Researcher: The target is an Apea-like HEPN domain-containing protein, or possibly one domain of it: MIIQLVQDIRKALENNLYFVALSSALTLPDICGKAAYPEESSSRRRYISWYDEEIGKYEKNPEDKENMPYLSGEVIYSLRCSLLHEGNPNMNNDSLRADLPIDHFSLVIEKAKPFDIYSDSSSISNFGDKNIREYSMNVRRICMILCNVAESYYKEYKDKFHFNYEILIGMR

The starting design is a 71-residue minibinder: MLTYKELREIYLKNLRLIKLKYSMIAKEKKESSSDKEKQKYDALLDIVNQDYEDLQEAYDKELAKIDKANQ

The two are predicted to dock like this:
């Protein structure tokens, strides 16, 4: 199941189907989190724990770990809930939790030539007495990270994954 | 030979370095005052994009080696 899902996400990216790719990729920590933390009853805690252990700890800015916004498990889980739970295609920052350290969050879908640019961006702006924290997430980047990490995690811990059905695909 | 875990760790650490490099060049480009200098920074960003493609290719090759060893 995960291997086929990862292949489908990668194919969606190749065809510039970014909403499908992102929505599907954001389910990978649900699947991997259940395998990694089967005794944890909270799907939210499983999701965030897996993402933070396997991905999020590498997303921190090494020069400003305390203040610079980064793509944490709390942020990714909030995005996942916005896209998958509202039943409405309206994806905006209002669905992010108020306790997140990001004031303005945006998704970046680049044109073809800068489309090959894979980096996220973050900034802190002083405006009067306020610090305004912004994060721009590159959609292609996070999808590729989720695919690569989930794929190799599955291959390492195959026996921890339990699926009630099997997708058989004729071939090649 | 790498384990799957070591492969993930190397991949993510190198991707972090690519992100830092991209951010530094993009910042310098944004602060640039001339179109000629902006063209220089675009060439540097193309090199960073090549670094990502090289990383993905290396990841794919190493994953295939680990898969073969575990058959």
């Amino acid at each position: 199941m995960i291997i086929q899902l990862v292949q489908d996400i990668r194919k969606a990216l190749e065809n510039n189907l970014y909403f499908v790719a992102l929505s599907s990729a954001l389910t990978l920590p649900d699947i991997c989190g259940k395998a990694a933390y089967p005794e944890e009853s909270s799907s939210r805690r499983r999701y965030i724990s897996w993402y933070d252990e396997e991905i999020g700890k590498y997303e921190k800015n090494p020069e400003d770990k305390e203040n610079m916004p980064y793509l944490s498990g709390e942020v990714i889980y909030s995005l996942r809930c916005s896209l998958l739970h509202e039943g409405n295609p309206n994806m905006n920052n209002d669905s992010l939790r108020a306790d997140l350290p990001i004031d303005h969050f945006s998704l970046v879908i680049e044109k073809a030539k800068p489309f090959d640019i894979y980096s996220d961006s973050s900034s802190i702006s002083n405006f009067g007495d306020k610090n305004i924290r912004e994060y721009s997430m590159n959609v292609r980047r996070i999808c590729m990270i989720l695919c690569n990490v989930a794929e190799s995690y599955y291959k390492e811990y195959k026996d921890k994954f339990h699926f009630n059905y099997e997708i058989l695909i004729g071939m090649r | 030979m790498l384990t799957y875990k070591e492969l993930r760790e190397i991949y993510l650490k190198n991707l972090r370095l690519i992100k830092l490099k991209y951010s530094m060049i993009a910042k310098e480009k944004k602060e640039s005052s001339s179109d000629k200098e902006k063209q220089k920074y675009d060439a540097l960003l193309d090199i960073v994009n090549q670094d990502y493609e090289d990383l993905q290719e290396a990841y794919d090759k190493e994953l295939a080696k680990i898969d073969k060893a575990n058959q």

Where does it sit?

Modeller: Its first helix lies across target Y58, I145, V149 and S152, with binder R8 forming salt bridges to target E54 and E156. Its second helix reaches target Y118, N148 and K155. The structures here are computed, so every effect on binding is a prediction, not a measurement.

Researcher: What about L to I at position 15 with E to G at position 53?

Modeller: The variant ranks better and becomes the incumbent. Isoleucine keeps leucine's contact with target I145. Glycine loses a hydrogen bond to target Y118, while binder Y52 gains one to that residue's backbone. Neither mutation can be credited alone.

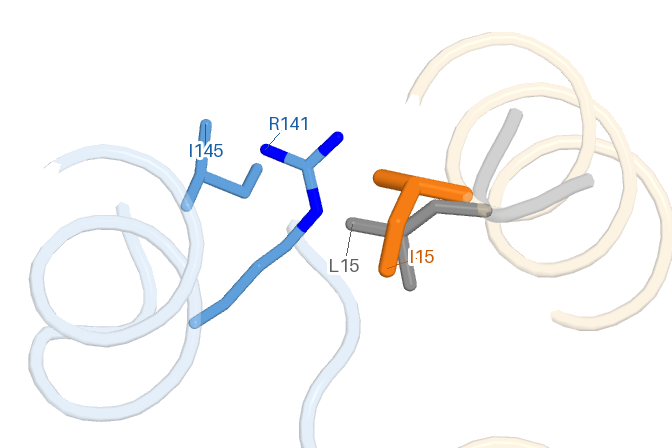
L to I at position 15 near target R141 and I145, with the old side chain gray, the new one orange and the target blue. Throughout, dashed lines are the polar contacts of just the one model drawn; the description keeps to bonds found in a majority of the models.

Researcher: And R to Y at position 8 with N to W at position 49?

Modeller: Predicted affinity falls sharply, and the binder cannot be placed reliably. Tyrosine lacks the charge for R8's salt bridges, and tryptophan replaces an asparagine that hydrogen-bonds to the backbone of target D116 and I117. Either loss could matter.

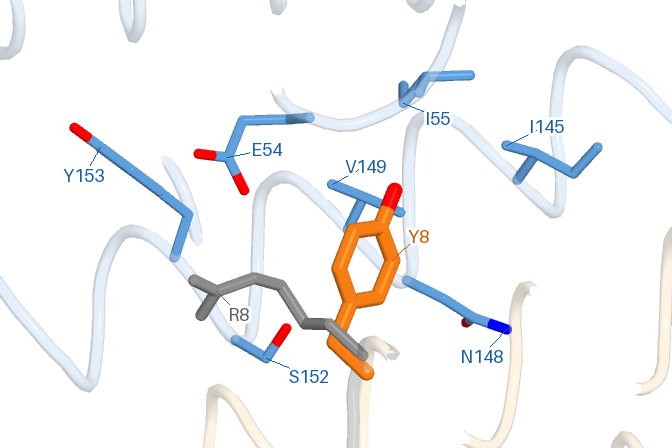
R to Y at position 8, overlaid on the earlier pose, near target E54, V149 and S152.

Researcher: K to F at position 5 and L to I at position 12?

Modeller: This ranks far lower. The binder sits differently, losing L12's contacts with target Y58 and V149 and K5's faint one with target E156. The contacts don't reveal which mutation moves it.

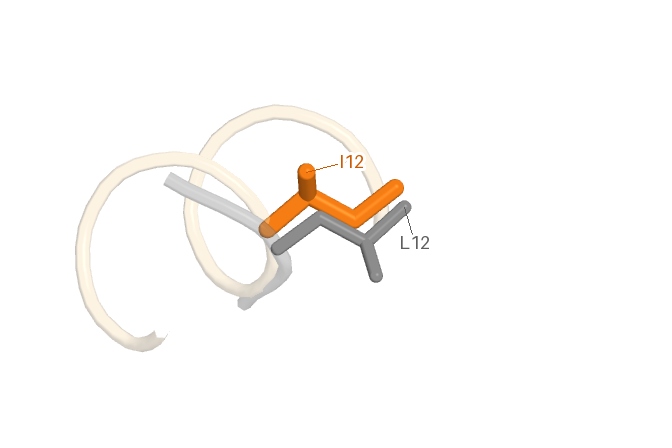
L to I at position 12, with the old binder overlaid on the new pose and no target residue close enough to draw.

Researcher: Suppose R to Y at position 8 comes with Y to N at position 11.

Modeller: Predicted affinity is much lower. The pose changes, and neither new residue holds a contact. R8's salt bridges go, as does Y11's hydrogen bond to target N148, which the shorter asparagine may struggle to reach.

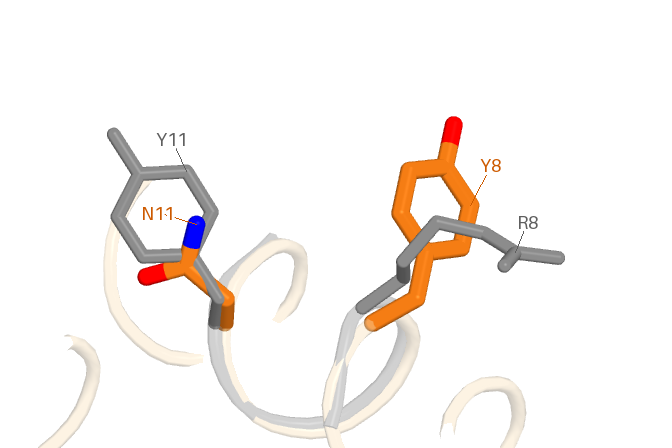
R to Y at position 8 and Y to N at position 11, with the old binder overlaid on the new pose and no target residue within drawing range.

Researcher: What do K to R at position 5 and Y to F at position 59 do?

Modeller: They rank far worse. Phenylalanine lacks the hydroxyl that bonds binder Y59 to target N148's backbone, and only grazes target F115. The binder slides, R5 finds no stable partner and R8 loses target S152. That hydroxyl may help fix the pose.

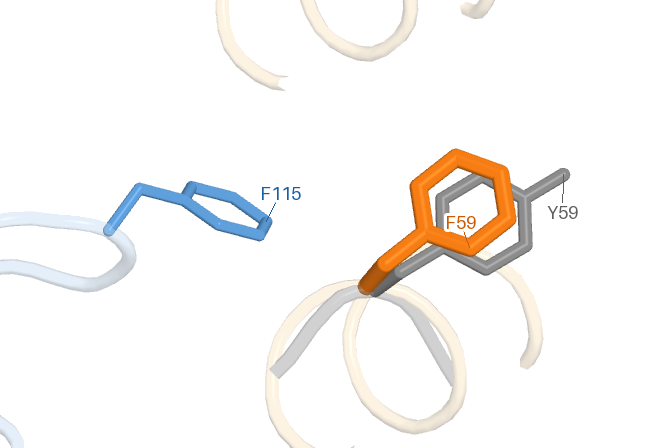
Y to F at position 59 near target F115, with the old binder overlaid on the new pose.

Researcher: And K to Y at position 5 with Y to T at position 59?

Modeller: Predicted affinity drops steeply, with an altered pose. Y5 has no lasting contact, and threonine, probably too short to stand in for tyrosine, leaves target N148 and only brushes F115.

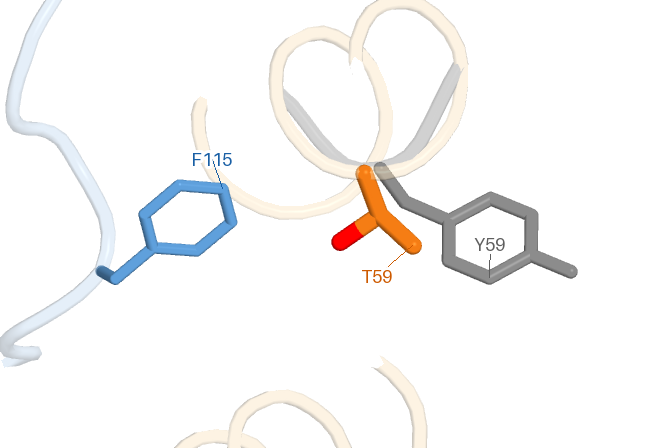
Y to T at position 59 near target F115, with the old binder overlaid on the new pose.

Researcher: Y to P at position 4 and E to M at position 9?

Modeller: The variant ranks much lower, with no dependable placement. Y4 lies against target S152, K155 and E156, whereas E9 only skims target Y58. Proline removes that ring and may disturb the helix.

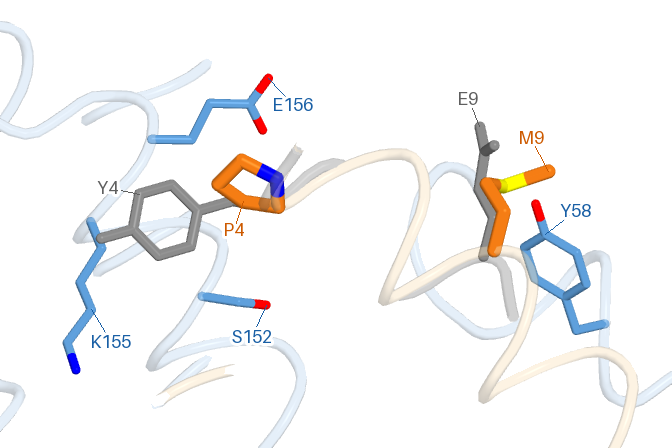
Y to P at position 4 and E to M at position 9, overlaid on the earlier pose, near target Y58, K155 and E156.

Researcher: How about R to L at position 8 with Y to V at position 11?

Modeller: Predicted affinity is far lower, and the pose is uncertain. These nonpolar side chains cannot supply the salt bridges to target E54 and E156 or the hydrogen bond to target N148.

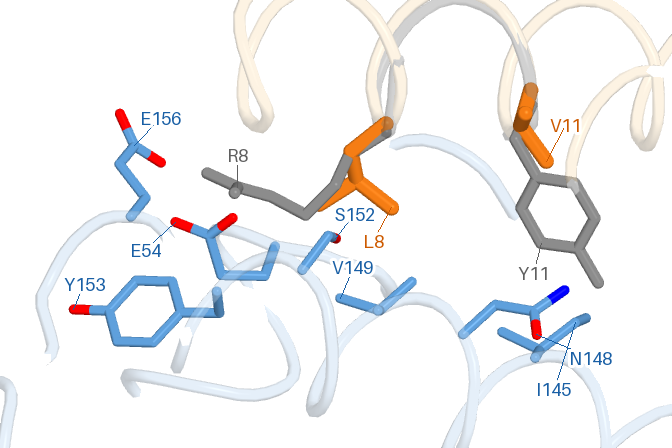
R to L at position 8 and Y to V at position 11, overlaid on the earlier pose, near target E54, N148 and E156.

Researcher: L to K at position 12 and Y to F at position 22?

Modeller: This ranks far worse, although K12 gains a salt bridge to target E54 and F22 keeps tyrosine's contacts with target I117 and S119. Burying a charge beside target Y58 and V149 may be costly, and binder E9 now lies near the like-charged target E54.

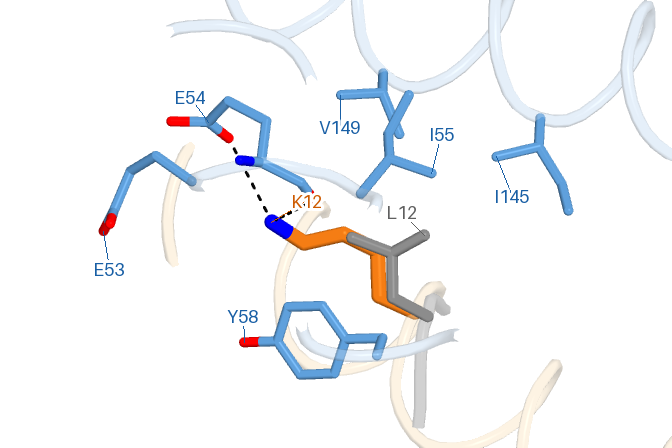
L to K at position 12 near target E54, Y58 and V149.

Researcher: What happens with K to L at position 13 and L to H at position 20?

Modeller: Predicted affinity falls a long way. Position 13 loses target Y58, and histidine trades target P62 for a hydrogen bond to N61. Binder R8 also loses its bridge to target E156, and I15 its contact with target I145, which may outweigh the new interactions.

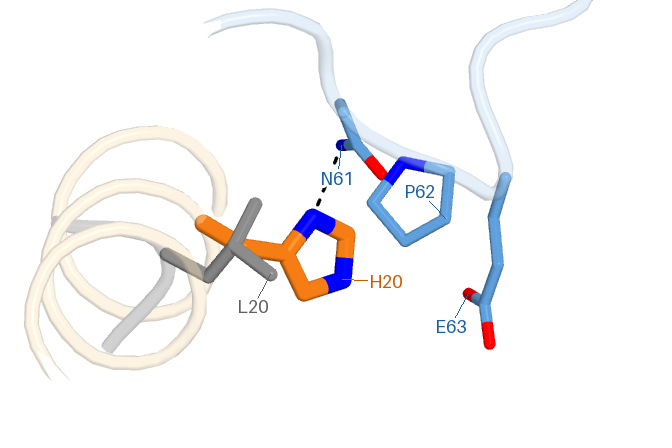
L to H at position 20 near target N61, P62 and E63.

Researcher: D to I at position 51 and G to E at position 53?

Modeller: Predicted affinity rises, making this the incumbent. The restored glutamate hydrogen-bonds to target Y118 and should favor a helix more than glycine does. Position 51 has no stable target contact either way, so any contribution from it is probably indirect.

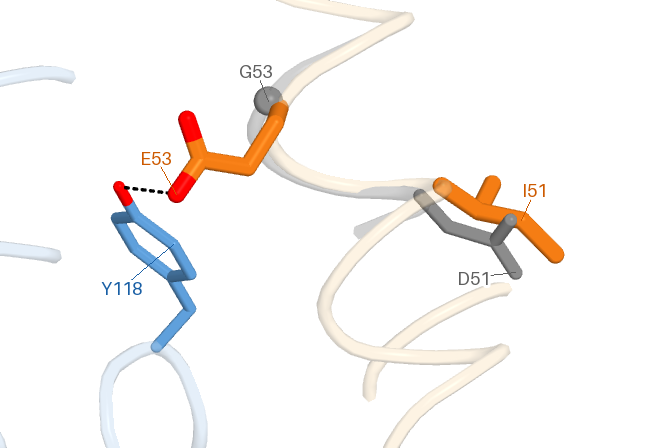
G to E at position 53 and D to I at position 51, with target Y118.

Researcher: And L to I at position 12 with I to F at position 15?

Modeller: That ranks lower. I12 still meets target Y58 and V149, and F15 adds target R141 to I145, but binder Y11 loses I145. The larger ring may crowd this patch, or isoleucine's branching may fit less well.

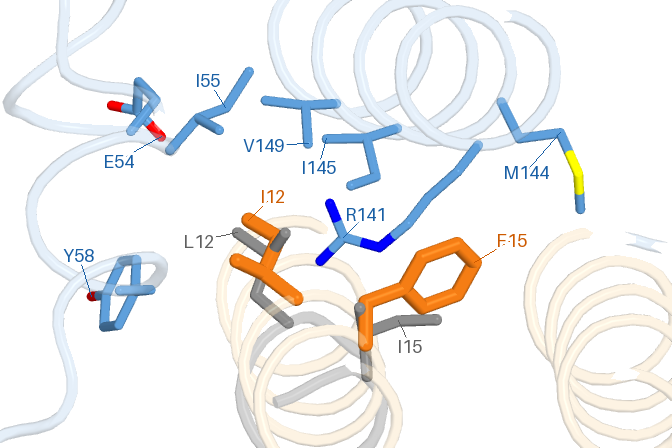
L to I at position 12 and I to F at position 15, near target Y58, R141, I145 and V149.

Researcher: R to F at position 8 and Y to W at position 11?

Modeller: The variant ranks far worse and has no trustworthy pose. Aromatic bulk apparently cannot replace R8's charge and Y11's hydroxyl together, though their separate roles remain unresolved.

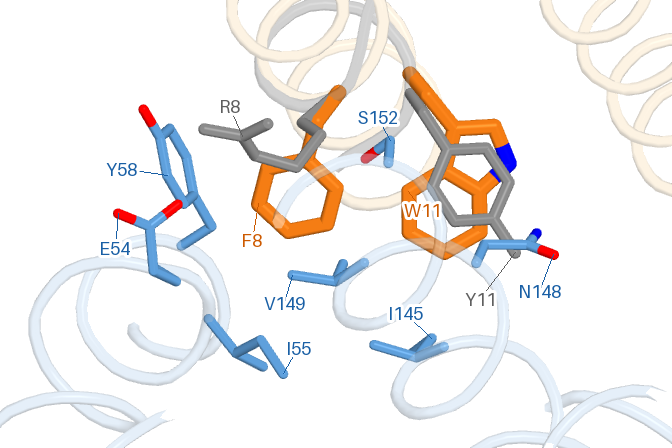
R to F at position 8 and Y to W at position 11, overlaid on the earlier pose, near target E54, N148 and S152.

Researcher: What about I to L at position 15 with L to F at position 63?

Modeller: Predicted affinity is higher, and both mutations enter the incumbent. The restored L15 keeps target I145. Where L63 hardly reaches target E151 and K155, F63 rests against both and S152. The broader ring plausibly covers that surface better, though it isn't tested alone.

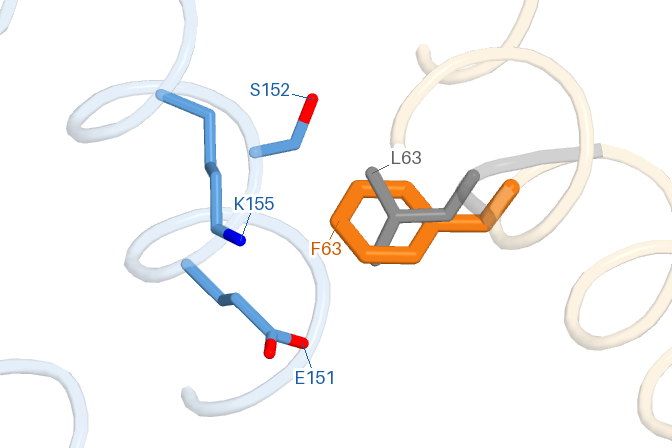
L to F at position 63 beside target E151, S152 and K155.

Researcher: E to V at position 9 and D to Y at position 42?

Modeller: The ranking is essentially unchanged, so the incumbent stays. Valine still touches target Y58 but loses E9's hydrogen bond to it, while Y42 gains target F115. The effects may cancel, or both may be small.

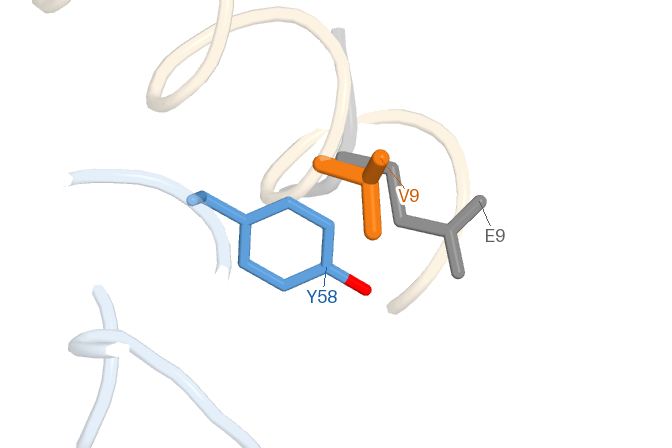
E to V at position 9 beside target Y58.

Researcher: E to K at position 9 and L to I at position 12?

Modeller: Predicted affinity falls. Lysine loses the hydrogen bond to target Y58 and scarcely reaches it, while I12 keeps leucine's partners. Binder S23 also loses target S121 and S122. Every variant with I12 ranks lower, but always alongside another mutation.

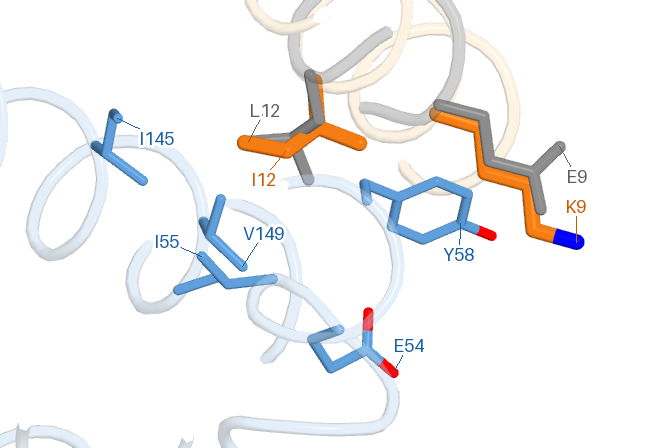
L to I at position 12 and E to K at position 9, near target E54, Y58 and V149.

Researcher: L to F at position 12 and L to A at position 15?

Modeller: This ranks much worse. Alanine loses target I145, and although F12 reaches it, binder E9 and K13 come away from target Y58 and Y11 loses its bond to target N148. Moving bulk along the helix seems to upset the fit.

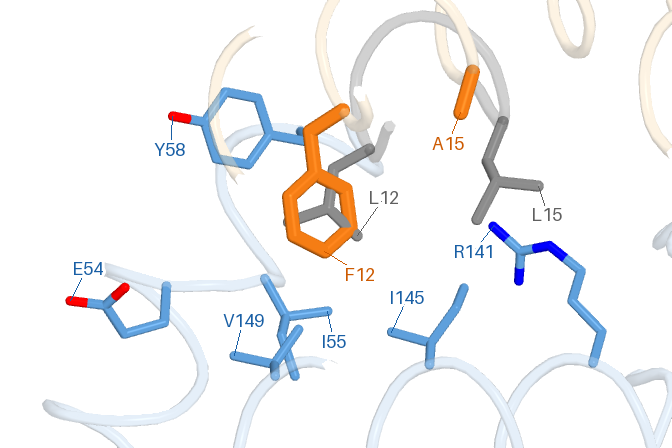
L to F at position 12 and L to A at position 15, near target Y58, I145 and V149.

Researcher: Y to N at position 4 and Y to L at position 59?

Modeller: Predicted affinity is much lower. The binder repositions, with N4 at target N164 and L59 at target M1. The tyrosines' lost contacts, at target K155, E156 and N148, probably help hold the original pose.

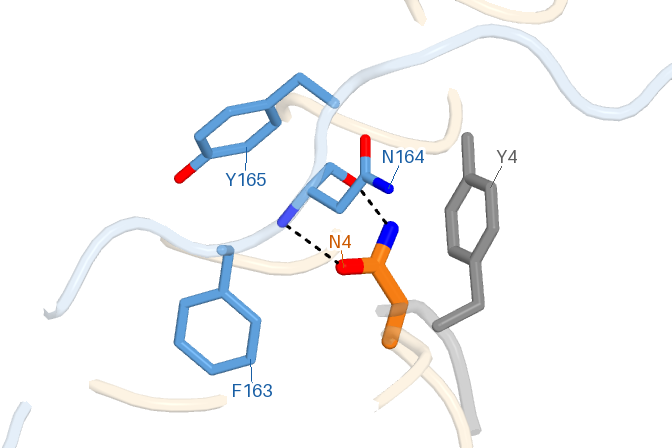
Y to N at position 4 near target F163, N164 and Y165, with the old binder overlaid on the new pose.

Researcher: Which design ranks highest overall?

Modeller: The incumbent with F63, which ranks far better than the start and has a confidently predicted interface: MLTYKELREIYLKNLRLIKLKYSMIAKEKKESSSDKEKQKYDALLDIVNQIYEDLQEAYDKEFAKIDKANQ

Positions 15 and 53 are back to their starting residues, leaving only D to I at position 51 and L to F at position 63.

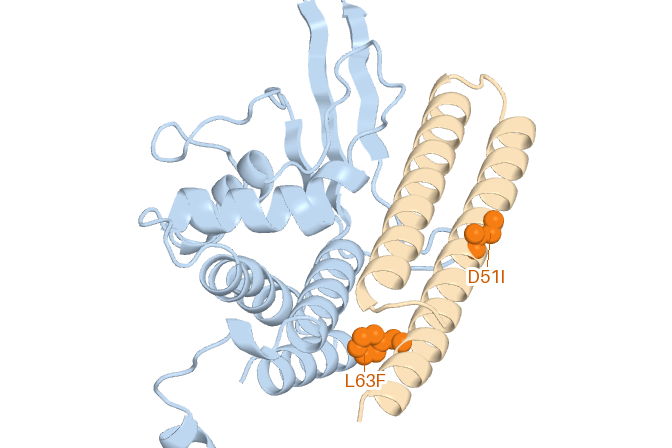
The final complex, with the target pale blue, the binder pale orange and the side chains that differ from the start as orange spheres.

Researcher: So what does this target want from a binder?

Modeller: The predictions favor arginine at binder position 8, bridging target E54 and E156, and tyrosines at 11 and 59, hydrogen-bonding to target N148. They favor medium nonpolar side chains on target Y58, V149 and I145: leucine at 12, and leucine or isoleucine at 15. Aromatic rings at 4 and 63 suit the surface around target K155, and glutamate at 53 suits target Y118, though glycine is tolerated.

Since mutations come in pairs, these preferences are inferences. They argue against removing the charge at 8, replacing the tyrosines at 4, 11 or 59, putting a charge at 12, or greatly resizing 12 and 15. A new hydrogen bond or salt bridge is no sure gain in predicted affinity when established contacts give way.